The target was the HTH-type transcriptional regulator SarZ from Psychromonas.

Target sequence: MPHSQLKFESFIYLMKKNWPDAYKGLFLLFPRIERIASDINNKIDNIMKAQDLLASDFHLLTAIRRSNSVPPFELKPSELCNYMLFSWGGLSKVMKRLEAKEIITRVSSEEDKRISMIRLTEKGRSIVDTSVLELQTIQAQLLDGFTNEEITLLDKLLAKLVNNIES

Starting minibinder sequence: SKAREKAIEDNEAMLKIIRKDLKKAVDKLGKAKDKLHATGSDADKKKVAKAKAAQDKVPMRMWKTYKKLSRAKQ

Co-folded model of the target and the binder:
């Protein structure tokens, strides 16, 4: 079933008409970013739902996948937050679910057997690598009609904004 | 409408097929890359290139299916 959202042009109209004081100080860039981020997250939800998984699962799996260039792909539990692009609560619940589905596994650290490494299984690697490529295909469609110069400039400007957030 | 609903159903079914094809291609390329990492051989370099070429064909099919879904849901 399709879901309707308030069109952005209608949002601008309502702000101008009903909340002009707020509109005068509004940088439209930020509501646009929020709409785009929400849409991308909905796409991740849909990709994961097709595999009986959640968007939070995707974000944990990609964090583990980024831990190395070659297998094994594994992290200490204490390191997980450092590899997460987005932080959120409930990581323990996500790990339990993924372990039960054999998407991740625990292996003893060679250096300290009291530490259980969280490792991506072959099933987990297949899921994350496939899901990332599907997401990238969807993202490429969002950029349809842009020139390479426009994409490069947009990325450069967004990087400046990210740097302001992280500084 | 029934035509709109049918178009959505048909393209969602196609997407399931394409996802299976993508998974197979991704898995094959991953295995080929792992073997190349272990061996470094020219034969394994060729296998990676072949698997990469096969994988690269799937995203266009997926892109087209998503575009049809977007149109049907308007």

All structures and outcomes described here were computed predictions, and none was measured at the bench.

The first variant carried R19H, in helix 1 of the binder, where the arginine had packed against target E134 and formed a salt bridge with it. Modeling suggested that the binder lost affinity upon this swap, so the starting design remained the template, the best design so far. Histidine still touched E134, but through a hydrogen bond, and binder Y66 stopped packing on that glutamate. The shorter, largely neutral side chain probably filled the site less well.

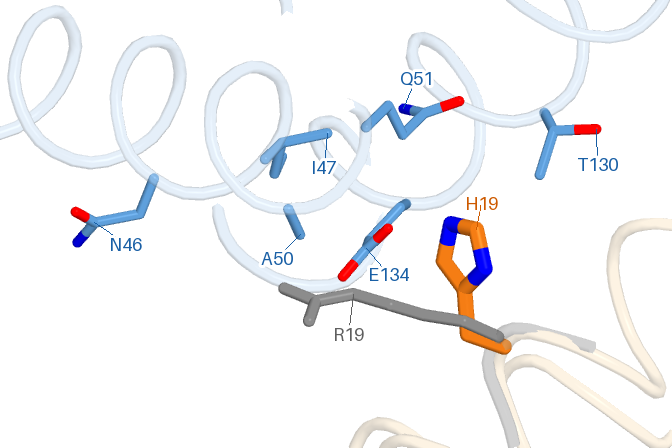
R19H near target A50, T130 and E134, with the old side chain in gray, the new one in orange and target residues in blue. Dashes in these pictures mark polar contacts in a single prediction; only those that persist from model to model count as bonds in the text.

V26A shortened a helix 1 residue that had rested on target D129 and T130. The binder bearing it was predicted to engage the target less tightly than the template did. Alanine only grazed target T130 and L133, suggesting that valine's branched methyl groups were needed to span the gap between the helices.

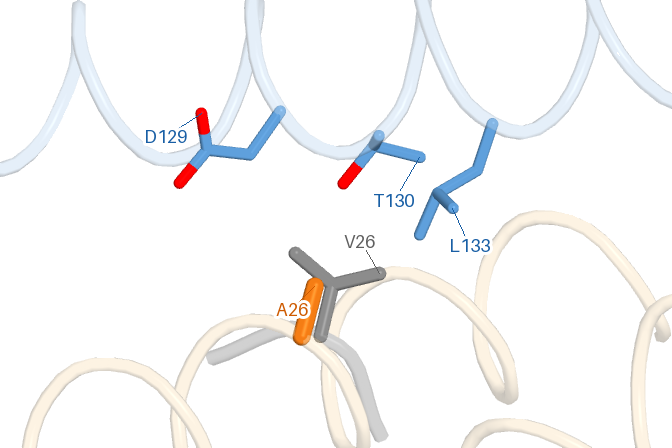
V26A beside target D129, T130 and L133.

K23E and K73R were introduced together. Binder K23, in helix 1, had brushed target S126 and T130, while K73, in helix 2, had no stable contact. Judged against the template, the pair conferred diminished predicted binding. The contacts were essentially unchanged and did not explain the loss. A glutamate near target D129 might have been unfavorable, but the swaps were not separated.

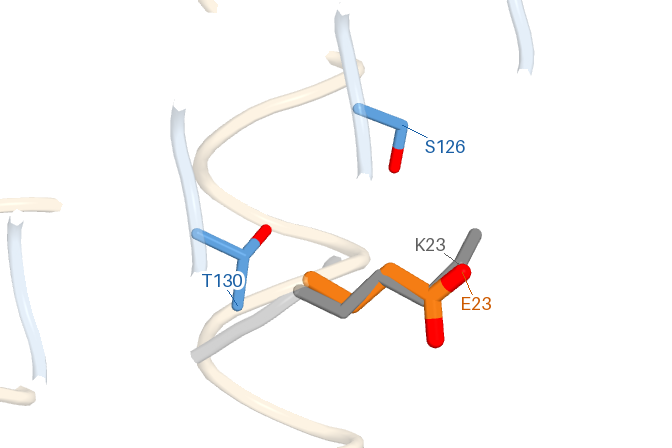
K23E beside target S126 and T130.

W63L replaced a helix 2 tryptophan that had lain against target T137, Q141 and D144, with a backbone hydrogen bond to Q141. With this swap the predicted affinity rose, and the variant became the template. Leucine kept only the packing on Q141, which binder K67 now also touched. The smaller side chain may have let the helix settle more comfortably despite the contacts given up.

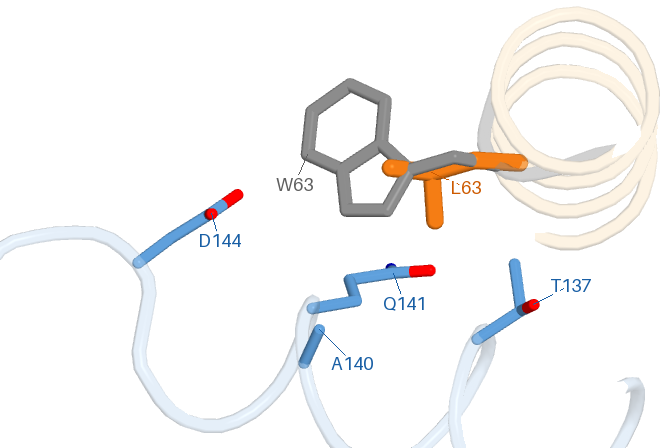
W63L among target T137, A140, Q141 and D144.

R19N was combined with Q74E, changing both the arginine paired with target E134 and the binder's terminal loop residue, which had no lasting contact. The computed affinity trailed that of the template by a wide margin, and no reliable binding pose emerged. Asparagine's short reach was a plausible cause, although the added negative charge at position 74 could not be excluded.

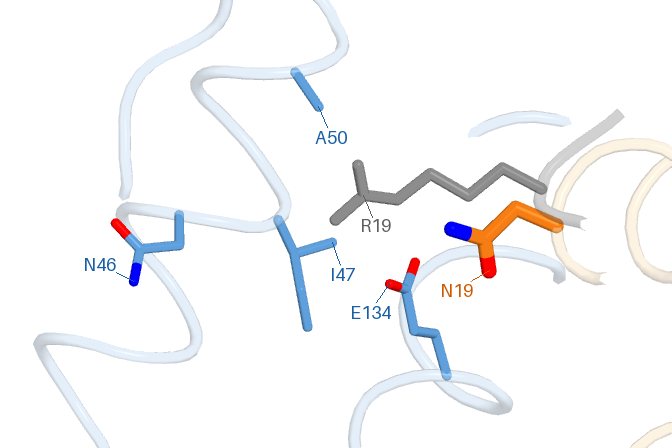
R19N with target N46, I47, A50 and E134.

Y66H altered a helix 2 tyrosine that had hydrogen-bonded to target E134 and packed on E134 and I138. This variant's predicted affinity decreased. Histidine preserved the hydrogen bond and the I138 contact but no longer packed on E134, so the larger ring appeared to contribute something that hydrogen bonding alone could not supply.

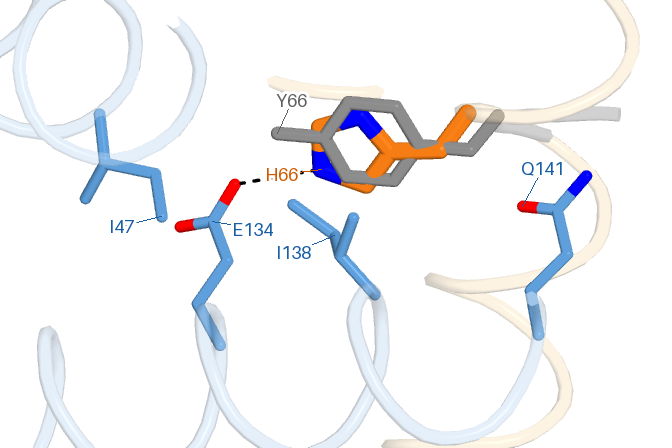
Y66H near target E134, I138 and Q141.

R19Y and L63Y placed tyrosines where the binder's arginine had paired with target E134 and its leucine had touched target Q141. Modeling indicated that the binder lost affinity. Y19 turned to target Q51 and T130, hydrogen-bonding to Q51, while Y63 packed on target Q141 and D144 and hydrogen-bonded to D144. Binder L22 lost its contact with E134, and V26 its contact with T130. The added bulk may have displaced helix 1, though neither swap could be blamed individually.

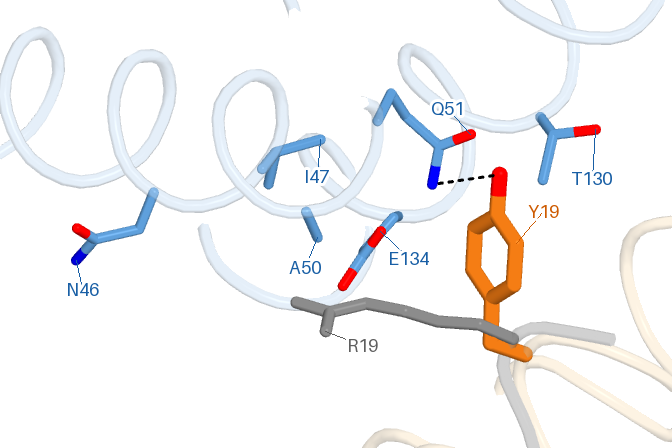
R19Y near target Q51, T130 and E134.

E12K reversed the charge of a helix 1 residue with no persistent target contact. The binder bearing it was expected to engage the target about as tightly as the template, which was retained. Lysine likewise found no partner, consistent with a position outside the interface.

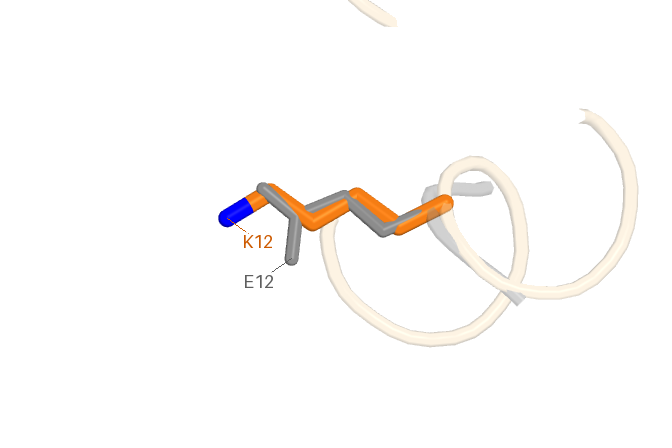
E12K, with no target residue close enough to be drawn.

G30N added a side chain in helix 1 where glycine had scarcely reached target R125. Relative to the template, it conferred improved predicted binding and was carried forward. Asparagine packed on R125 and hydrogen-bonded to target D129, although binder L22 lost contact with target E134. A small amide seemed well suited to filling the space beside these charged residues.

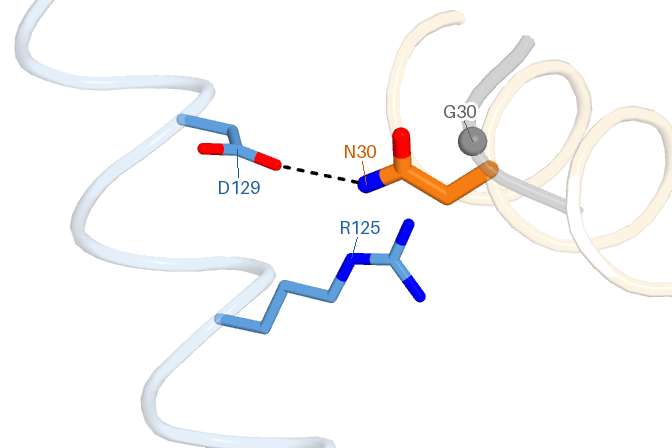
G30N beside target R125 and D129.

K23Q exchanged the binder lysine that skimmed target S126 and T130. The predicted affinity held roughly steady, and the swap was not adopted. Glutamine formed a hydrogen bond to S126, but such a bond, if exposed, may gain little over bonding to water.

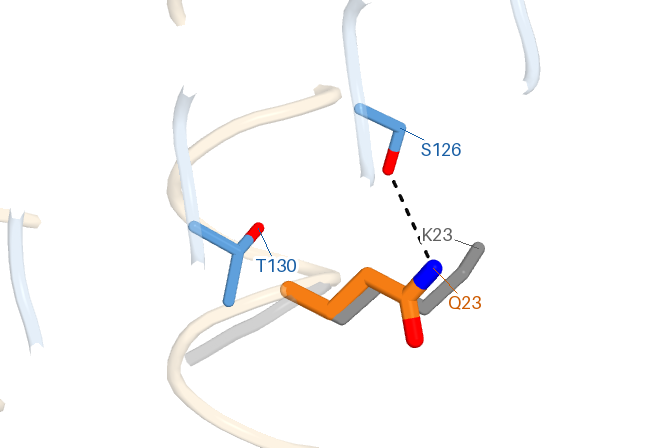
K23Q beside target S126 and T130.

K23Q was then paired with P59V. Binder K23 had only light contact with target S126 and T130, as did P59, in helix 2, with target T137. The computed affinity exceeded that of the template, and both swaps were carried forward. Q23 again bonded to S126, and V59 packed on target L133. Further along helix 2, binder L63, Y66 and K67 gained contacts with target A140, Q141 and D144, respectively. Since K23Q alone had been neutral, valine was the likelier source of the gain, offering a hydrophobic contact and restoring the backbone amide hydrogen that proline lacks within a helix.

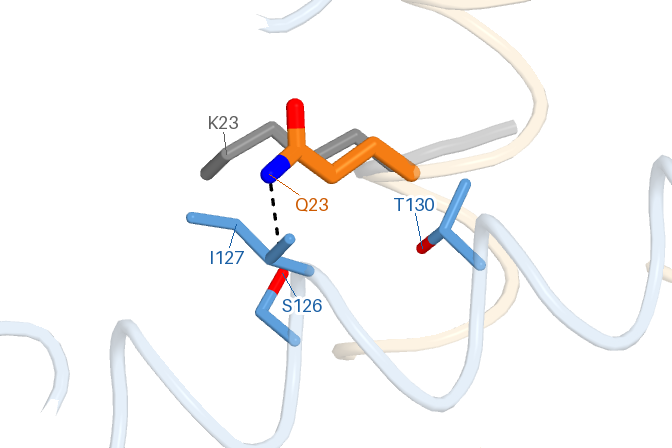
K23Q near target S126, I127 and T130.

Y66I removed the binder tyrosine that hydrogen-bonded to target E134 and lay against E134, I138 and Q141. The variant's modeled affinity decreased. Isoleucine packed on target T137, I138 and Q141 but not E134. Binder L63 also lost target A140, and K67 lost its packing and salt bridge with target D144. Taken with Y66H, this suggested that the site favored both the ring and the polar tip of tyrosine.

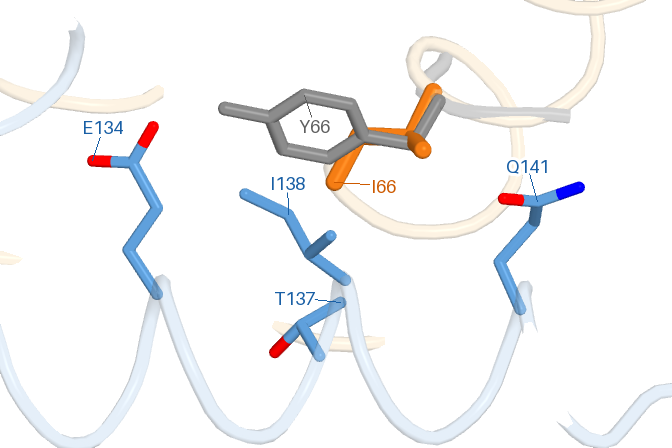
Y66I among target E134, T137, I138 and Q141.

R19Y was next made alone, at a point when the binder's arginine packed on target A50 and E134 and held its salt bridge to E134. Modeling suggested that the binder roughly retained its affinity, and the template was unchanged. Tyrosine packed on target Q51, T130 and E134 and hydrogen-bonded to target S131, while binder Q23 gained contact with T130. Broad packing could apparently compensate for the salt bridge. This cast suspicion on L63Y in the earlier tyrosine pair, although the template had since changed.

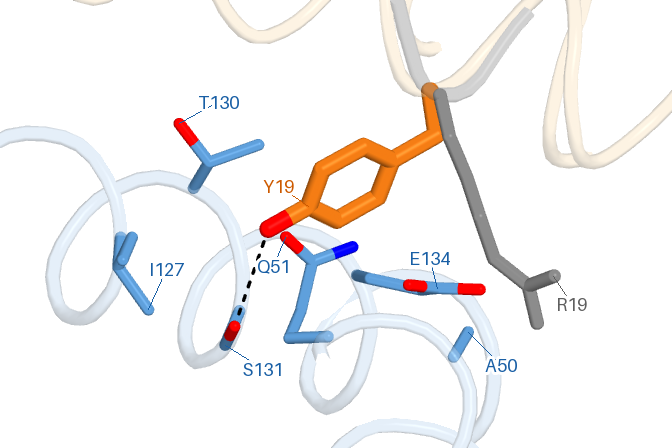
R19Y near target Q51, T130, S131 and E134.

Q55Y enlarged a helix 2 residue that had rested on target L133. The binder bearing it was predicted to engage the target far less tightly than the template did. Tyrosine still packed on L133, so the contacts did not account for the loss. The rigid ring may have fitted poorly where a flexible glutamine could adapt.

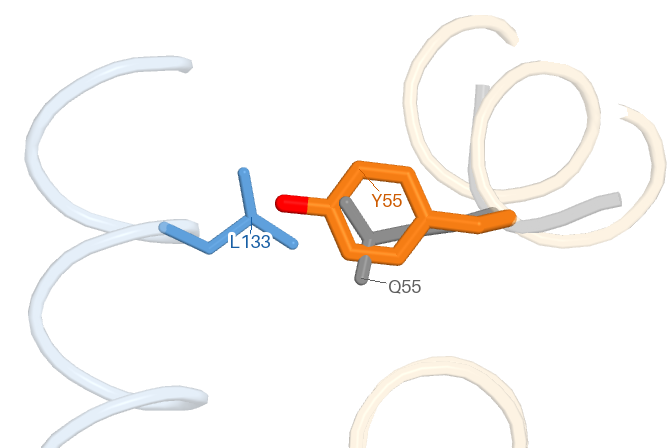
Q55Y beside target L133.

Q23K and M62R were made together. Binder Q23 had hydrogen-bonded to target S126, and M62, in helix 2, had packed on target E134 and T137. Compared with the template, the pair conferred diminished predicted binding. K23 only brushed target S126 and T130. R62 kept methionine's packing and added a salt bridge to E134 and hydrogen bonds to its backbone and to T137. However, binder Y66 lost its hold on E134, and K67 its packing on target D144. Arginine may have competed with tyrosine for the glutamate, while incurring the cost of burying a charge.

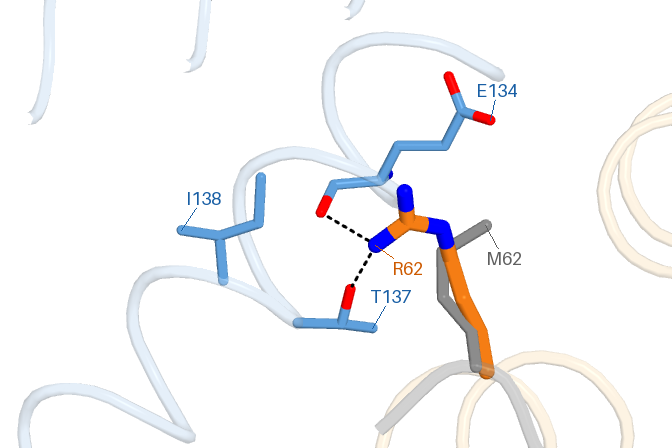
M62R near target E134, T137 and I138.

Q23K alone removed the binder glutamine that bonded to target S126. The predicted affinity stayed about the same, and the template kept Q23. Lysine again made only glancing contact with target S126 and T130. Its neutrality pointed to M62R as the cause of the preceding loss, and supported P59V as the source of the earlier gain.

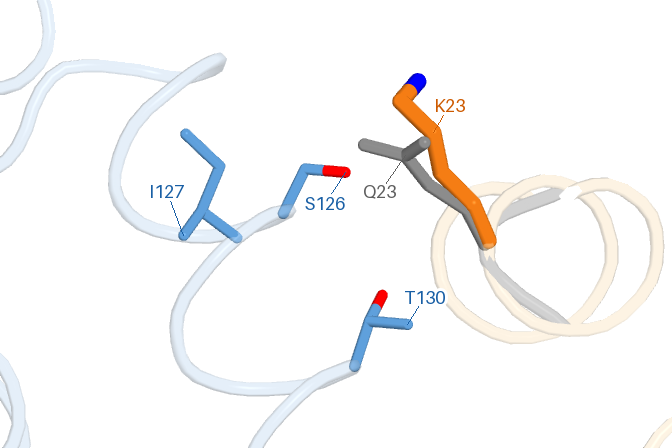
Q23K near target S126, I127 and T130.

L22D put a carboxylate in helix 1 where leucine had packed on target T130 and L133. The computed affinity fell far short of the template's, and the variant could not be placed on the target with confidence. Aspartate probably removed a central hydrophobic contact and brought negative charge close to target E134.

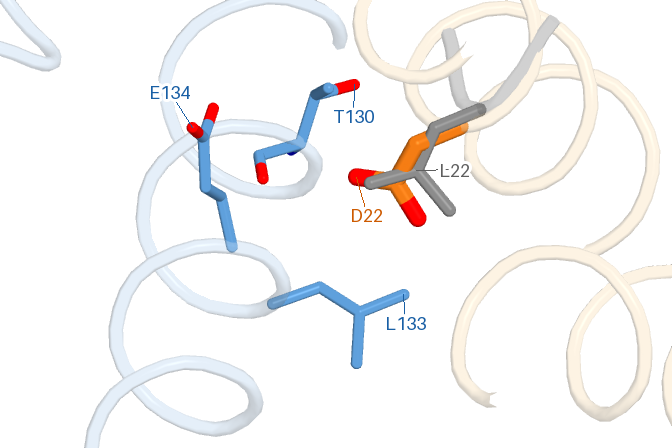
L22D near target T130, L133 and E134, with the variant laid onto the template's pose.

The best design overall carried K23Q, G30N, P59V and W63L. It was predicted to bind far better than the starting design, with a confidently modeled interface.

Final sequence: SKAREKAIEDNEAMLKIIRKDLQKAVDKLNKAKDKLHATGSDADKKKVAKAKAAQDKVVMRMLKTYKKLSRAKQ

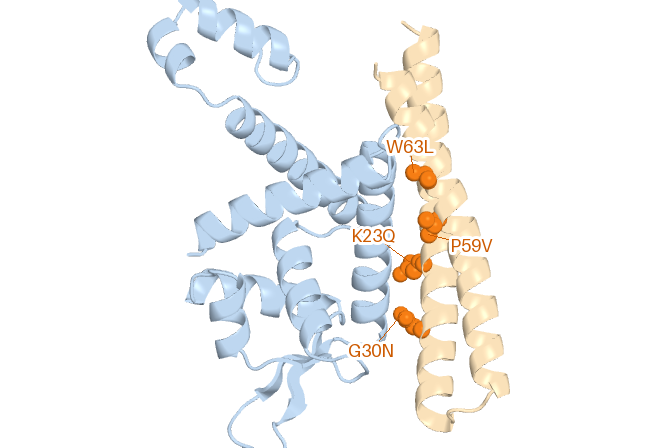
The final complex, with the target in pale blue, the binder in pale orange and side chains that differ from the start as orange spheres.

The predictions favored a binder whose two helices lay along the target helix running from E122 to Q141. At the center, they favored nonpolar side chains of moderate size: binder L22 and V26 around target D129, T130 and L133, V59 on L133, and M62 on E134 and T137. Target E134 was best served by tyrosine at binder position 66 and a long side chain at 19, either arginine for a salt bridge or tyrosine for broader packing. At one end of the site, a small amide at binder position 30 suited target R125 and D129. At the other, leucine at 63 was preferred to tryptophan against target T137, A140 and Q141. Binder D27, D34, H37 and K67 contacted target S126, R125, V70 and D144, respectively, but were never varied. Position 23 accepted lysine or glutamine, and position 12 either charge.

The predictions disfavored aspartate at binder position 22 and, by inference, arginine at 62, along with shorter side chains at 19, 26 and 66, a bulky ring at 55 and proline at 59. Additional polar contacts helped where they filled an empty space, but brought no predicted benefit at the margin or where they displaced an existing partner.